The target, a DUF1376 domain-containing protein: MMAARRHLAPVETGGLPDYPISSEDRLDSHFFVQWNLKRWRKSEFRQLAEPEVGWYGFLLICEAHDETPVGTLPTDERLLAKALGITVDRWHQLCEREMTPLHGWSRVRCDNGEIRLAHPVVTEVAVEALASSRRNRAEAEQRRRNKRLKDLREMIEKRIGAGQLLRAPQFLDRFDDWLAERYPETQRREGFIRQALDEFSAEAAQ

The starting design, a 76-residue minibinder: SLAELLREAAENGVPISAEEFGEAFIEWQEDDDEDEDDEEALDIVINIFMDKNGNVHVALDEDAEEFEEYLEEAAQ

Folding the sequences together gives this model.
């Protein structure tokens, strides 16, 4: 007799570990997975799993990087089967193996309140990928800022003829920040910058 | 071998279908030969992106920066 009351030993959700990556942190759509073939070949999972199970385990690792939070998988078998491109019946067959595609995955509580699956190695990789992406984005933004300031300097000096304003320390940086905050979507054409200089100077006199 | 397939795909800049990659992966997983020469061939890191059209894009780790730029442009 199967206990109709699976509630006799309900799944304890209050004791689940918290997942460390926020659901608001995302990898860009162009994220790629670094795969160390030697590490994989020597892993216990690869050595013990049936070949097809190993394949689907690998596919789930790849899928997790496109999930929210990054590095997690849904617990719903229908979503897992869909992610792998297989039927739910086929998924059940894979899960009947001694070593399954979910080997090493366990339930966690995410910051959006959802219970999902996480794997410690996948989480470690995701944390590093997010940190690297943030560093690369910051560097790109700095390069864009430097170019923007150079173009603005040339506009003020060469086209508007107000280069003496640039003798004040940090005038260009302050003006650029003010423009970005107040007019974030306005093209910085000469006529606009002339008006903006007047407006900025009037506010600074206050 | 899978390593040779991935290396050739990375060098040629040609994606592999998910089906072709999966078949090669499974065959590689079935290969139980422990060959010391294979260990040297496996001492590589491959960067893999599986797109939503069923294509697998690969690059060697030494080309990772160019691969990131390629993928960023493709996502525009």
């Amino acid at each position: 007799m199967m206990a109709a009351r699976r509630h006799l030993a309900p799944v304890e959700t209050g004791g689940l570990p918290d997942y460390p990556i926020s659901s608001e942190d995302r990898l860009d759509s162009h994220f790629f997975v670094q795969w160390n073939l030697k590490r994989w070949r020597k892993s216990e999972f690869r050595q013990l799993a049936e070949p097809e199970v190993g394949w689907y385990g690998f596919l789930l690792i790849c899928e997790a990087h496109d999930e929210t939070p990054v590095g997690t998988l849904p617990t719903d078998e229908r979503l897992l089967a869909k992610a792998l491109g297989i039927t739910v019946d086929r998924w059940h067959q894979l899960c009947e193996r001694e070593m399954t595609p979910l080997h090493g995955w366990s339930r966690v509580r995410c910051d959006n309140g959802e219970i999902r699956l996480a794997h410690p190695v996948v989480t470690e990789v995701a944390v590093e990928a997010l940190a690297s992406s943030r560093r690369n984005r910051a560097e790109a933004e700095q390069r864009r800022r430097n170019k923007r300031l150079k173009d603005l300097r040339e506009m003020i000096e060469k086209r508007i003829g107000a280069g003496q304003l640039l003798r004040a320390p940090q005038f260009l940086d302050r003006f650029d920040d003010w423009l970005a905050e107040r007019y974030p979507e306005t093209q910085r054409r000469e006529g606009f910058i002339r008006q903006a200089l007047d407006e900025f100077s009037a506010e600074a006199a206050q | 071998s899978l390593a040779e397939l991935l290396r050739e795909a990375a060098e040629n800049g040609v994606p592999i279908s998910a089906e072709e990659f999966g078949e090669a992966f499974i065959e590689w997983q079935e290969d139980d030969d422990e060959d010391e020469d294979d260990e040297e061939a496996l001492d590589i890191v491959i960067n893999i992106f599986m797109d939503k059209n069923g294509n697998v894009h690969v690059a060697l780790d030494e080309d990772a920066e160019e691969f990131e730029e390629y993928l960023e442009e493709a996502a525009q």

The site combines a target strand, Val33 to Asn36, with the loop before it and nearby helices bearing Trp40, Arg41, Arg46, Trp55 and Phe58. The binder pairs its first strand with the target strand, lays helix 2 across the aromatic side chains and rests helix 4 against target Phe32.

All structures and effects on binding here are computed by a model, not measured. Each variant makes substitutions in the parent, the best binder so far, and is compared with it.

Q: What does I26Q/V45M do?

A: By the model, binding is about as likely as before. On binder helix 2, Gln26 keeps the isoleucine's contact with target Trp55 and also reaches Pro51. In the binder strand, Met45 adds target Trp35 to the valine's contacts with Gln34 and Asn36. The longer side chains touch more without a clear benefit, so the starting design remains the parent.

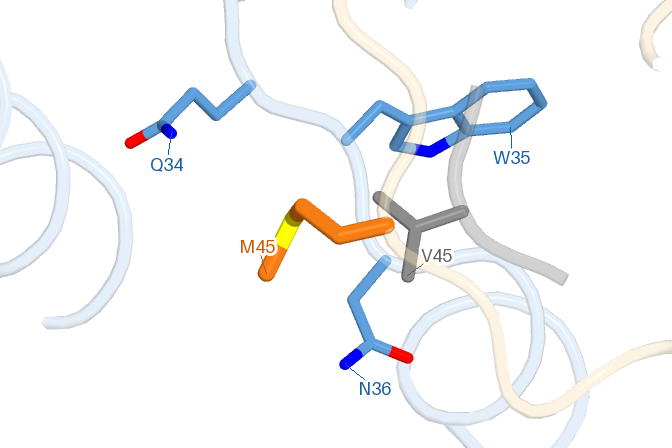
V45M beside target Gln34, Trp35 and Asn36, with the old side chain gray, the new one orange and target residues blue. Each close-up shows one of several predicted models, with close polar atoms joined by dashes; the text goes by what most predictions agree on, which may be fewer bonds.

Q: How does A18D/L71H fare?

A: The predicted chance of binding hardly moves, and the parent stays. Binder position 18, on helix 2, only grazes target Trp55 as either alanine or aspartate. On helix 4, His71 gives up the leucine's packing against target His30 and Phe32, which suggests that this contact is dispensable.

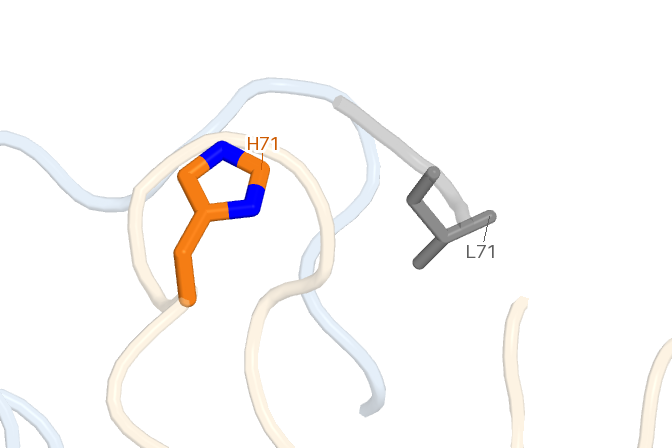
L71H, with the old binder laid onto the new pose and no target residue near enough to draw.

Q: What comes of D31S/F49Y?

A: The model finds this variant about as likely to bind, and it is not kept. In a binder loop, Asp31 hydrogen-bonds through its backbone to target Arg41 and Arg46, whereas Ser31 bonds only to Arg41. The strand's Tyr49 keeps target Phe32 and adds Phe31, while binder Asp33 gains a salt bridge to target Arg41. Gains and losses may simply cancel.

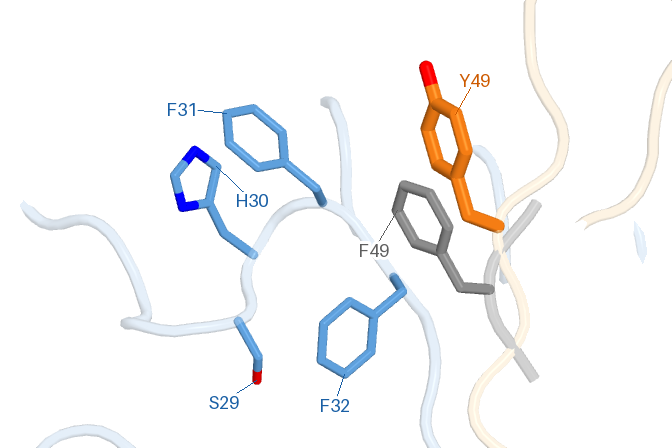
F49Y with target Ser29, His30, Phe31 and Phe32.

Q: What happens with W28Q/L42E?

A: The variant is less likely to bind, by the model, and is dropped. In the parent, Trp28 on helix 2 lies against target Trp35, Trp40 and Arg41, and Leu42 on helix 3 meets target Leu37 and Arg41. Polar replacements probably cover these surfaces poorly, but the variant cannot be placed reliably, and neither substitution can be blamed alone.

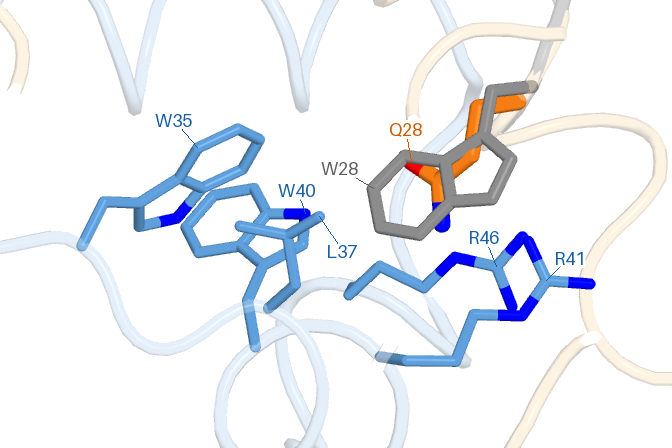
W28Q, laid onto the parent's pose, with target Trp35, Leu37, Trp40, Arg41 and Arg46.

Q: And F25V/V45Y?

A: Binding becomes far less likely in the prediction, so the parent stands. Its Phe25, on helix 2, sits among target Trp35, Trp40, Gly54, Trp55 and Phe58, and its strand residue Val45 lies against target Gln34 and Asn36. Valine may underfill the aromatic pocket and tyrosine may crowd the strand, though there is no trustworthy pose to check.

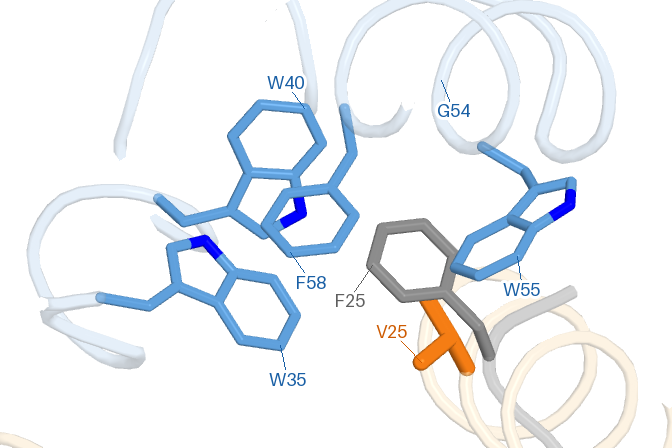
F25V among target Trp35, Trp40, Gly54, Trp55 and Phe58.

Q: What is the effect of F25V/D31Y?

A: This variant is also far less likely to bind, by the model, and is discarded. Its position on the target is uncertain. Tyr31 could disturb the binder loop's backbone bonds to target Arg41 and Arg46, but F25V is common to both large setbacks, making the missing ring the stronger suspect.

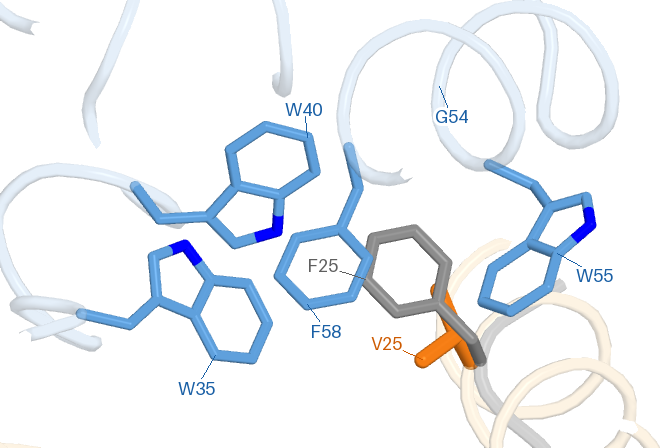
F25V and the surrounding target residues Trp35, Trp40, Gly54, Trp55 and Phe58.

Q: How does G22K/E34I compare?

A: It is more likely to bind, by the model, and becomes the parent. On binder helix 2, Lys22 rests against target Trp55, which glycine only skims; a lysine's long carbon chain suits an indole face. In the binder loop, Ile34 meets target Arg41, where glutamate has no steady partner. Binder Asp32 and Asp35 also gain salt bridges to target Arg46 and Arg41, respectively. Either substitution, or both, could be responsible.

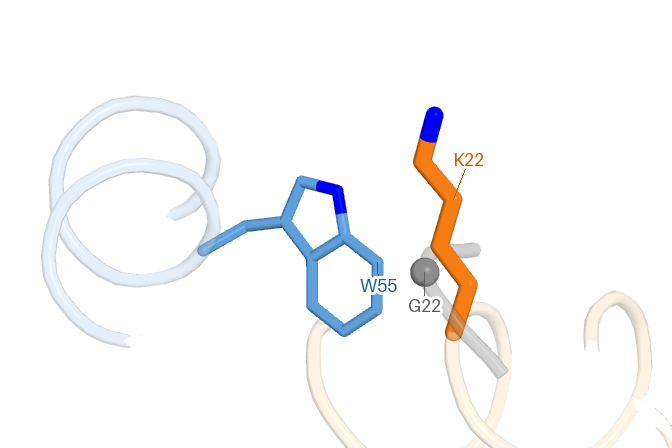
G22K beside target Trp55.

Q: What does K22A/A64I do?

A: The model makes it less likely to bind, so the parent is unchanged. Binder Ala22 still touches target Trp55, but a methyl group offers much less surface than lysine. On helix 4, position 64 trades a glancing contact with target Asn136 for one with Phe32. Thinner coverage of Trp55 is a plausible cause, though the pair does not isolate it.

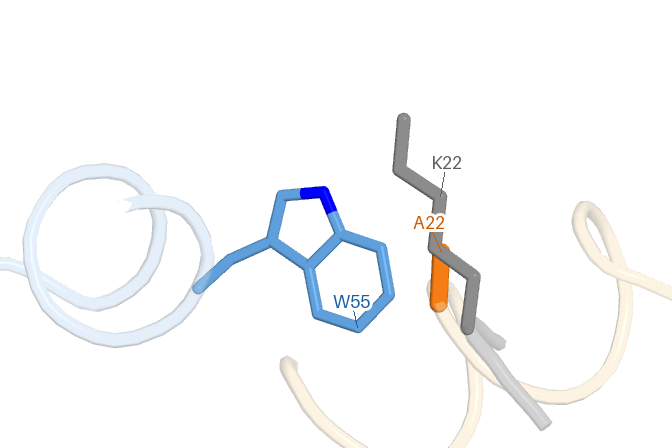
K22A beside target Trp55.

Q: Where does Q29D/V45L lead?

A: Binding is predicted to be less likely, and neither substitution is kept. On binder helix 2, Gln29 packs against and hydrogen-bonds to target Trp40. The shorter Asp29 gains a salt bridge to target Arg46 but leaves Trp40 and Pro51. In the strand, Leu45 retains target Asn36 and loses Gln34. The new charge pair apparently cannot make up for the lost packing.

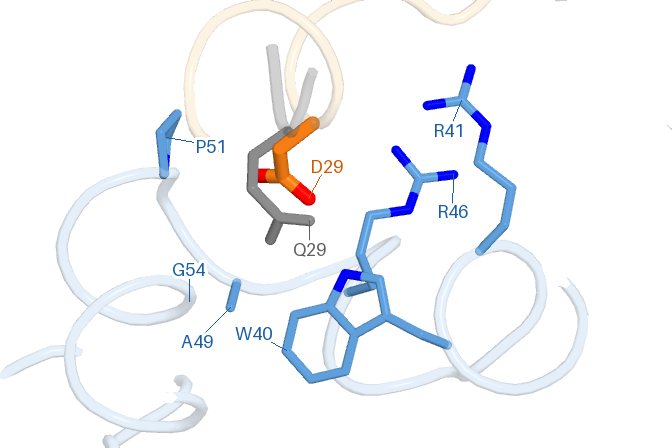
Q29D with target Trp40, Arg41, Arg46, Ala49, Pro51 and Gly54.

Q: What about W28K/F49L?

A: By the model, this variant is far less likely to bind, and it is set aside. Binder Trp28 contacts target Trp35, Leu37, Trp40 and Arg41, while Lys28 holds none of them. The strand's Leu49 still reaches target Phe32, exchanging Phe31 for His30. Taken with W28Q/L42E, this points to the tryptophan, and a positive charge near target Arg41 may add to the cost.

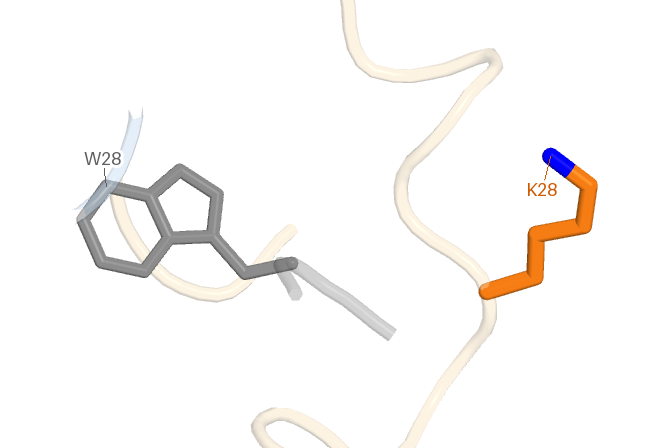
W28K, with the old binder laid onto the new pose and no target residue within drawing range.

Q: How does F25I/E72R turn out?

A: The modelled chance of binding falls sharply, and the parent stays. No dependable pose emerges. Arg72 replaces a helix 4 glutamate that touches target His30, and Ile25 replaces the binder's ring in the aromatic pocket. Every variant lacking Phe25 fares very poorly, suggesting that a branched hydrophobic side chain cannot stand in for it, although each carries a second substitution.

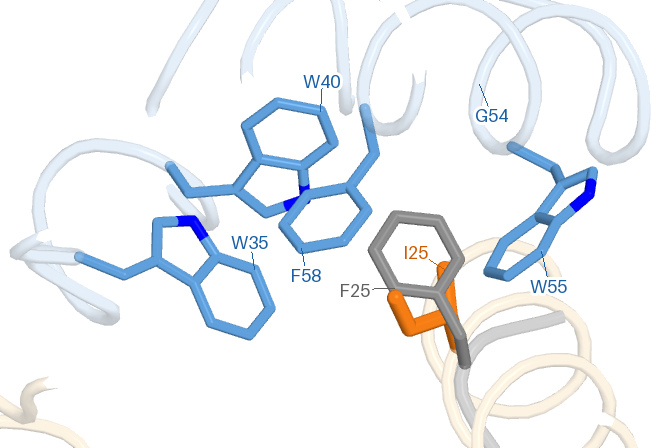
F25I among target Trp35, Trp40, Gly54, Trp55 and Phe58.

Q: What follows from A18Y/N47L?

A: The model finds binding more likely, and both substitutions pass into the new parent. On binder helix 2, Tyr18 reaches target Trp55, where alanine makes no lasting contact. In the strand, Leu47 keeps the asparagine's contact with target Phe32 and adds Gln34. Both plausibly bury more nonpolar surface, but their shares of the gain are unknown.

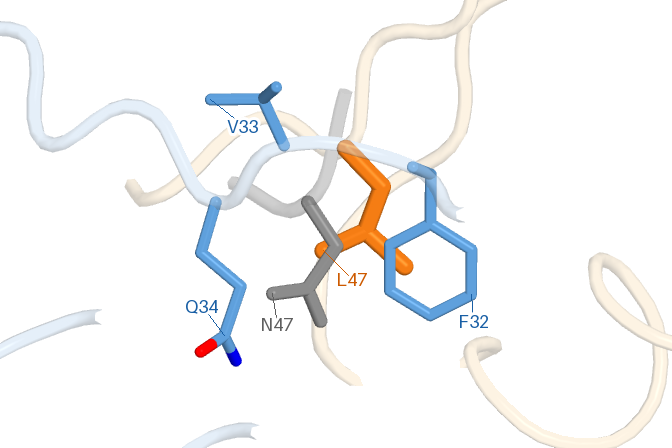
N47L with target Phe32, Val33 and Gln34.

Q: What is the result of D33E/E72N?

A: Binding is about equally likely, by the model, so the parent is retained. In the binder loop, Glu33 makes a backbone hydrogen bond to target Arg41, which aspartate only brushes, while binder Asp31 loses its bond to target Arg46. On helix 4, Asn72 drops an already faint contact with target His30. These look like minor exchanges at the rim.

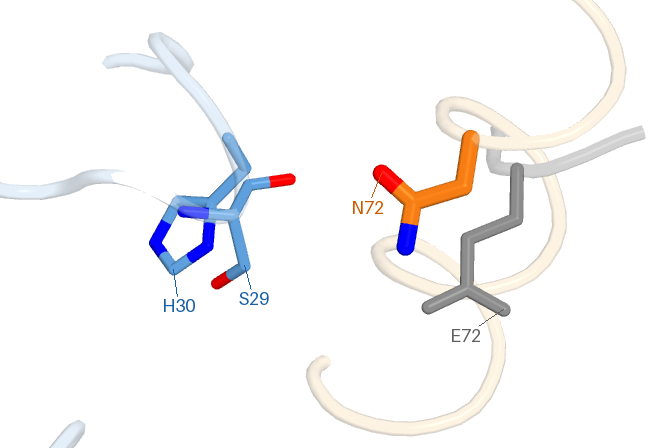
E72N with target Ser29 and His30.

Q: How does Q29W/D32E fare?

A: The prediction is essentially level, and the variant is not carried forward. Binder Trp29 lacks the glutamine's hydrogen bond to target Trp40 but still packs there, spreads onto Phe45 and Gly54, and bonds to the backbone of Arg46 and Ala49. The loop's Glu32 preserves the salt bridge to target Arg46. The contacts do not explain why the wider footprint brings no gain.

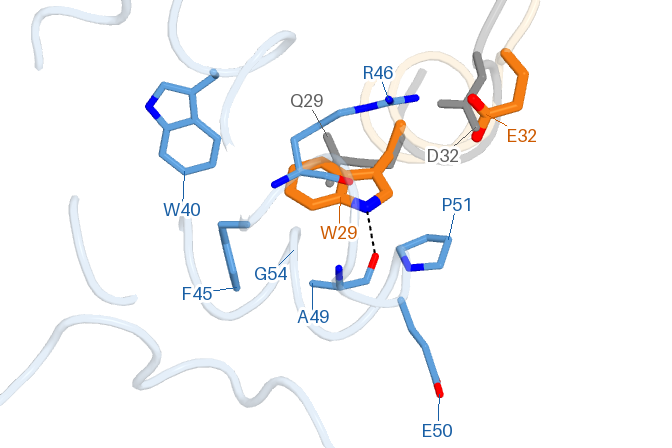
Q29W/D32E with target Trp40, Phe45, Arg46, Ala49, Glu50, Pro51 and Gly54.

Q: What happens with Y18A/K22G?

A: The variant is less likely to bind, by the model, so the parent keeps Tyr18 and Lys22. With both helix 2 positions returned to their starting residues, Ala18 loses target Trp55 and Gly22 scarcely reaches it. This supports the pair's value, probably in covering that ring, though glycine may also loosen the helix.

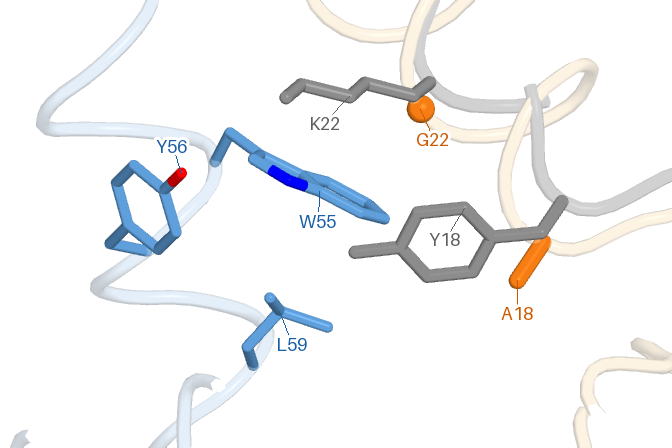
Y18A/K22G with target Trp55, Tyr56 and Leu59.

Q: And L2S/D37E?

A: Predicted binding becomes less likely, and the parent stands. On binder helix 1, Leu2 lies against target Trp35, a contact that the small, polar serine loses. Position 37 on helix 3 has no stable target contact with either acid. Binder Trp28 and Gln29 also stop packing against target Trp40, so the leucine may help seat the wider aromatic cluster.

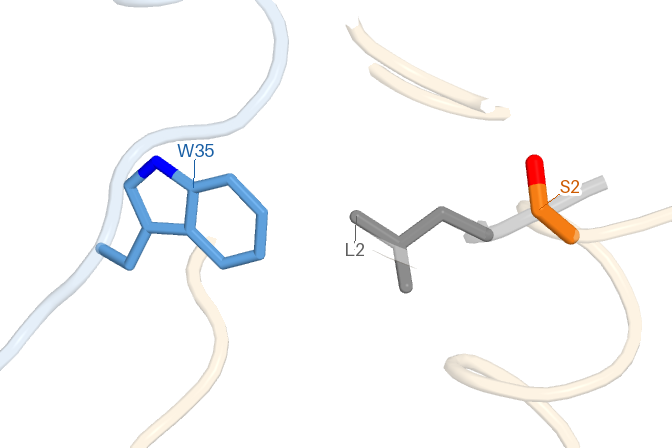
L2S with target Trp35.

Q: What does E30A/A64E do?

A: By the model, it is more likely to bind, and it becomes the parent. On binder helix 2, Ala30 keeps the glutamate's contact with target Pro51. On helix 4, where alanine only grazes target Phe32, Glu64 packs against that ring and hydrogen-bonds to target Gln34, Ser132 and Asn136. Binder Asp61 loses its bond to target Gln34, while binder Glu69 gains a salt bridge to target Arg143. This polar network may explain the gain, but neither substitution is tested alone.

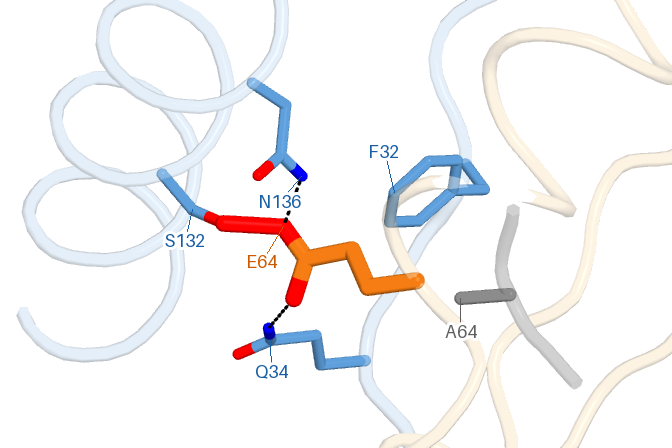
A64E with target Phe32, Gln34, Ser132 and Asn136.

The best design overall carries A18Y/G22K/E30A/E34I/N47L/A64E and is predicted to be far more likely to bind than the start: SLAELLREAAENGVPISYEEFKEAFIEWQADDDIDEDDEEALDIVILIFMDKNGNVHVALDEDEEEFEEYLEEAAQ

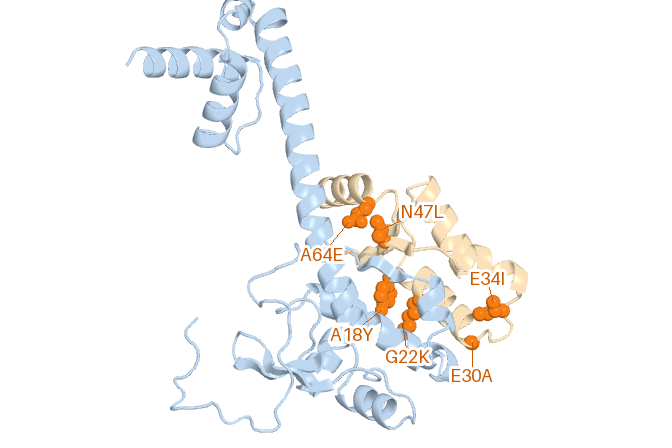
The final complex, with the target pale blue, the binder pale orange and side chains that differ from the start as orange spheres.

The predictions favor a binder that covers the target's aromatic side chains. Binder helix 2 appears to carry the core, with Phe25 in the pocket and Trp28 against target Trp35, Trp40 and Arg41. Large side chains at binder positions 18 and 22 cover target Trp55, a leucine at position 2 covers target Trp35, and position 29 seems to need enough reach to pack against target Trp40, as glutamine and tryptophan do.

Around that core, the favored binder pairs its strand with the target's through Ile44, Ile46 and Ile48 and sets Leu47 against target Phe32. Its Asp32, Glu39 and Glu69 meet target Arg46, Lys42 and Arg143, respectively, while its Glu64 finds polar partners. Extra contacts at the rim often make little difference. The predictions argue against branched aliphatic residues at binder position 25, polar or charged replacements for Trp28, and shorter side chains wherever the binder covers a target tryptophan.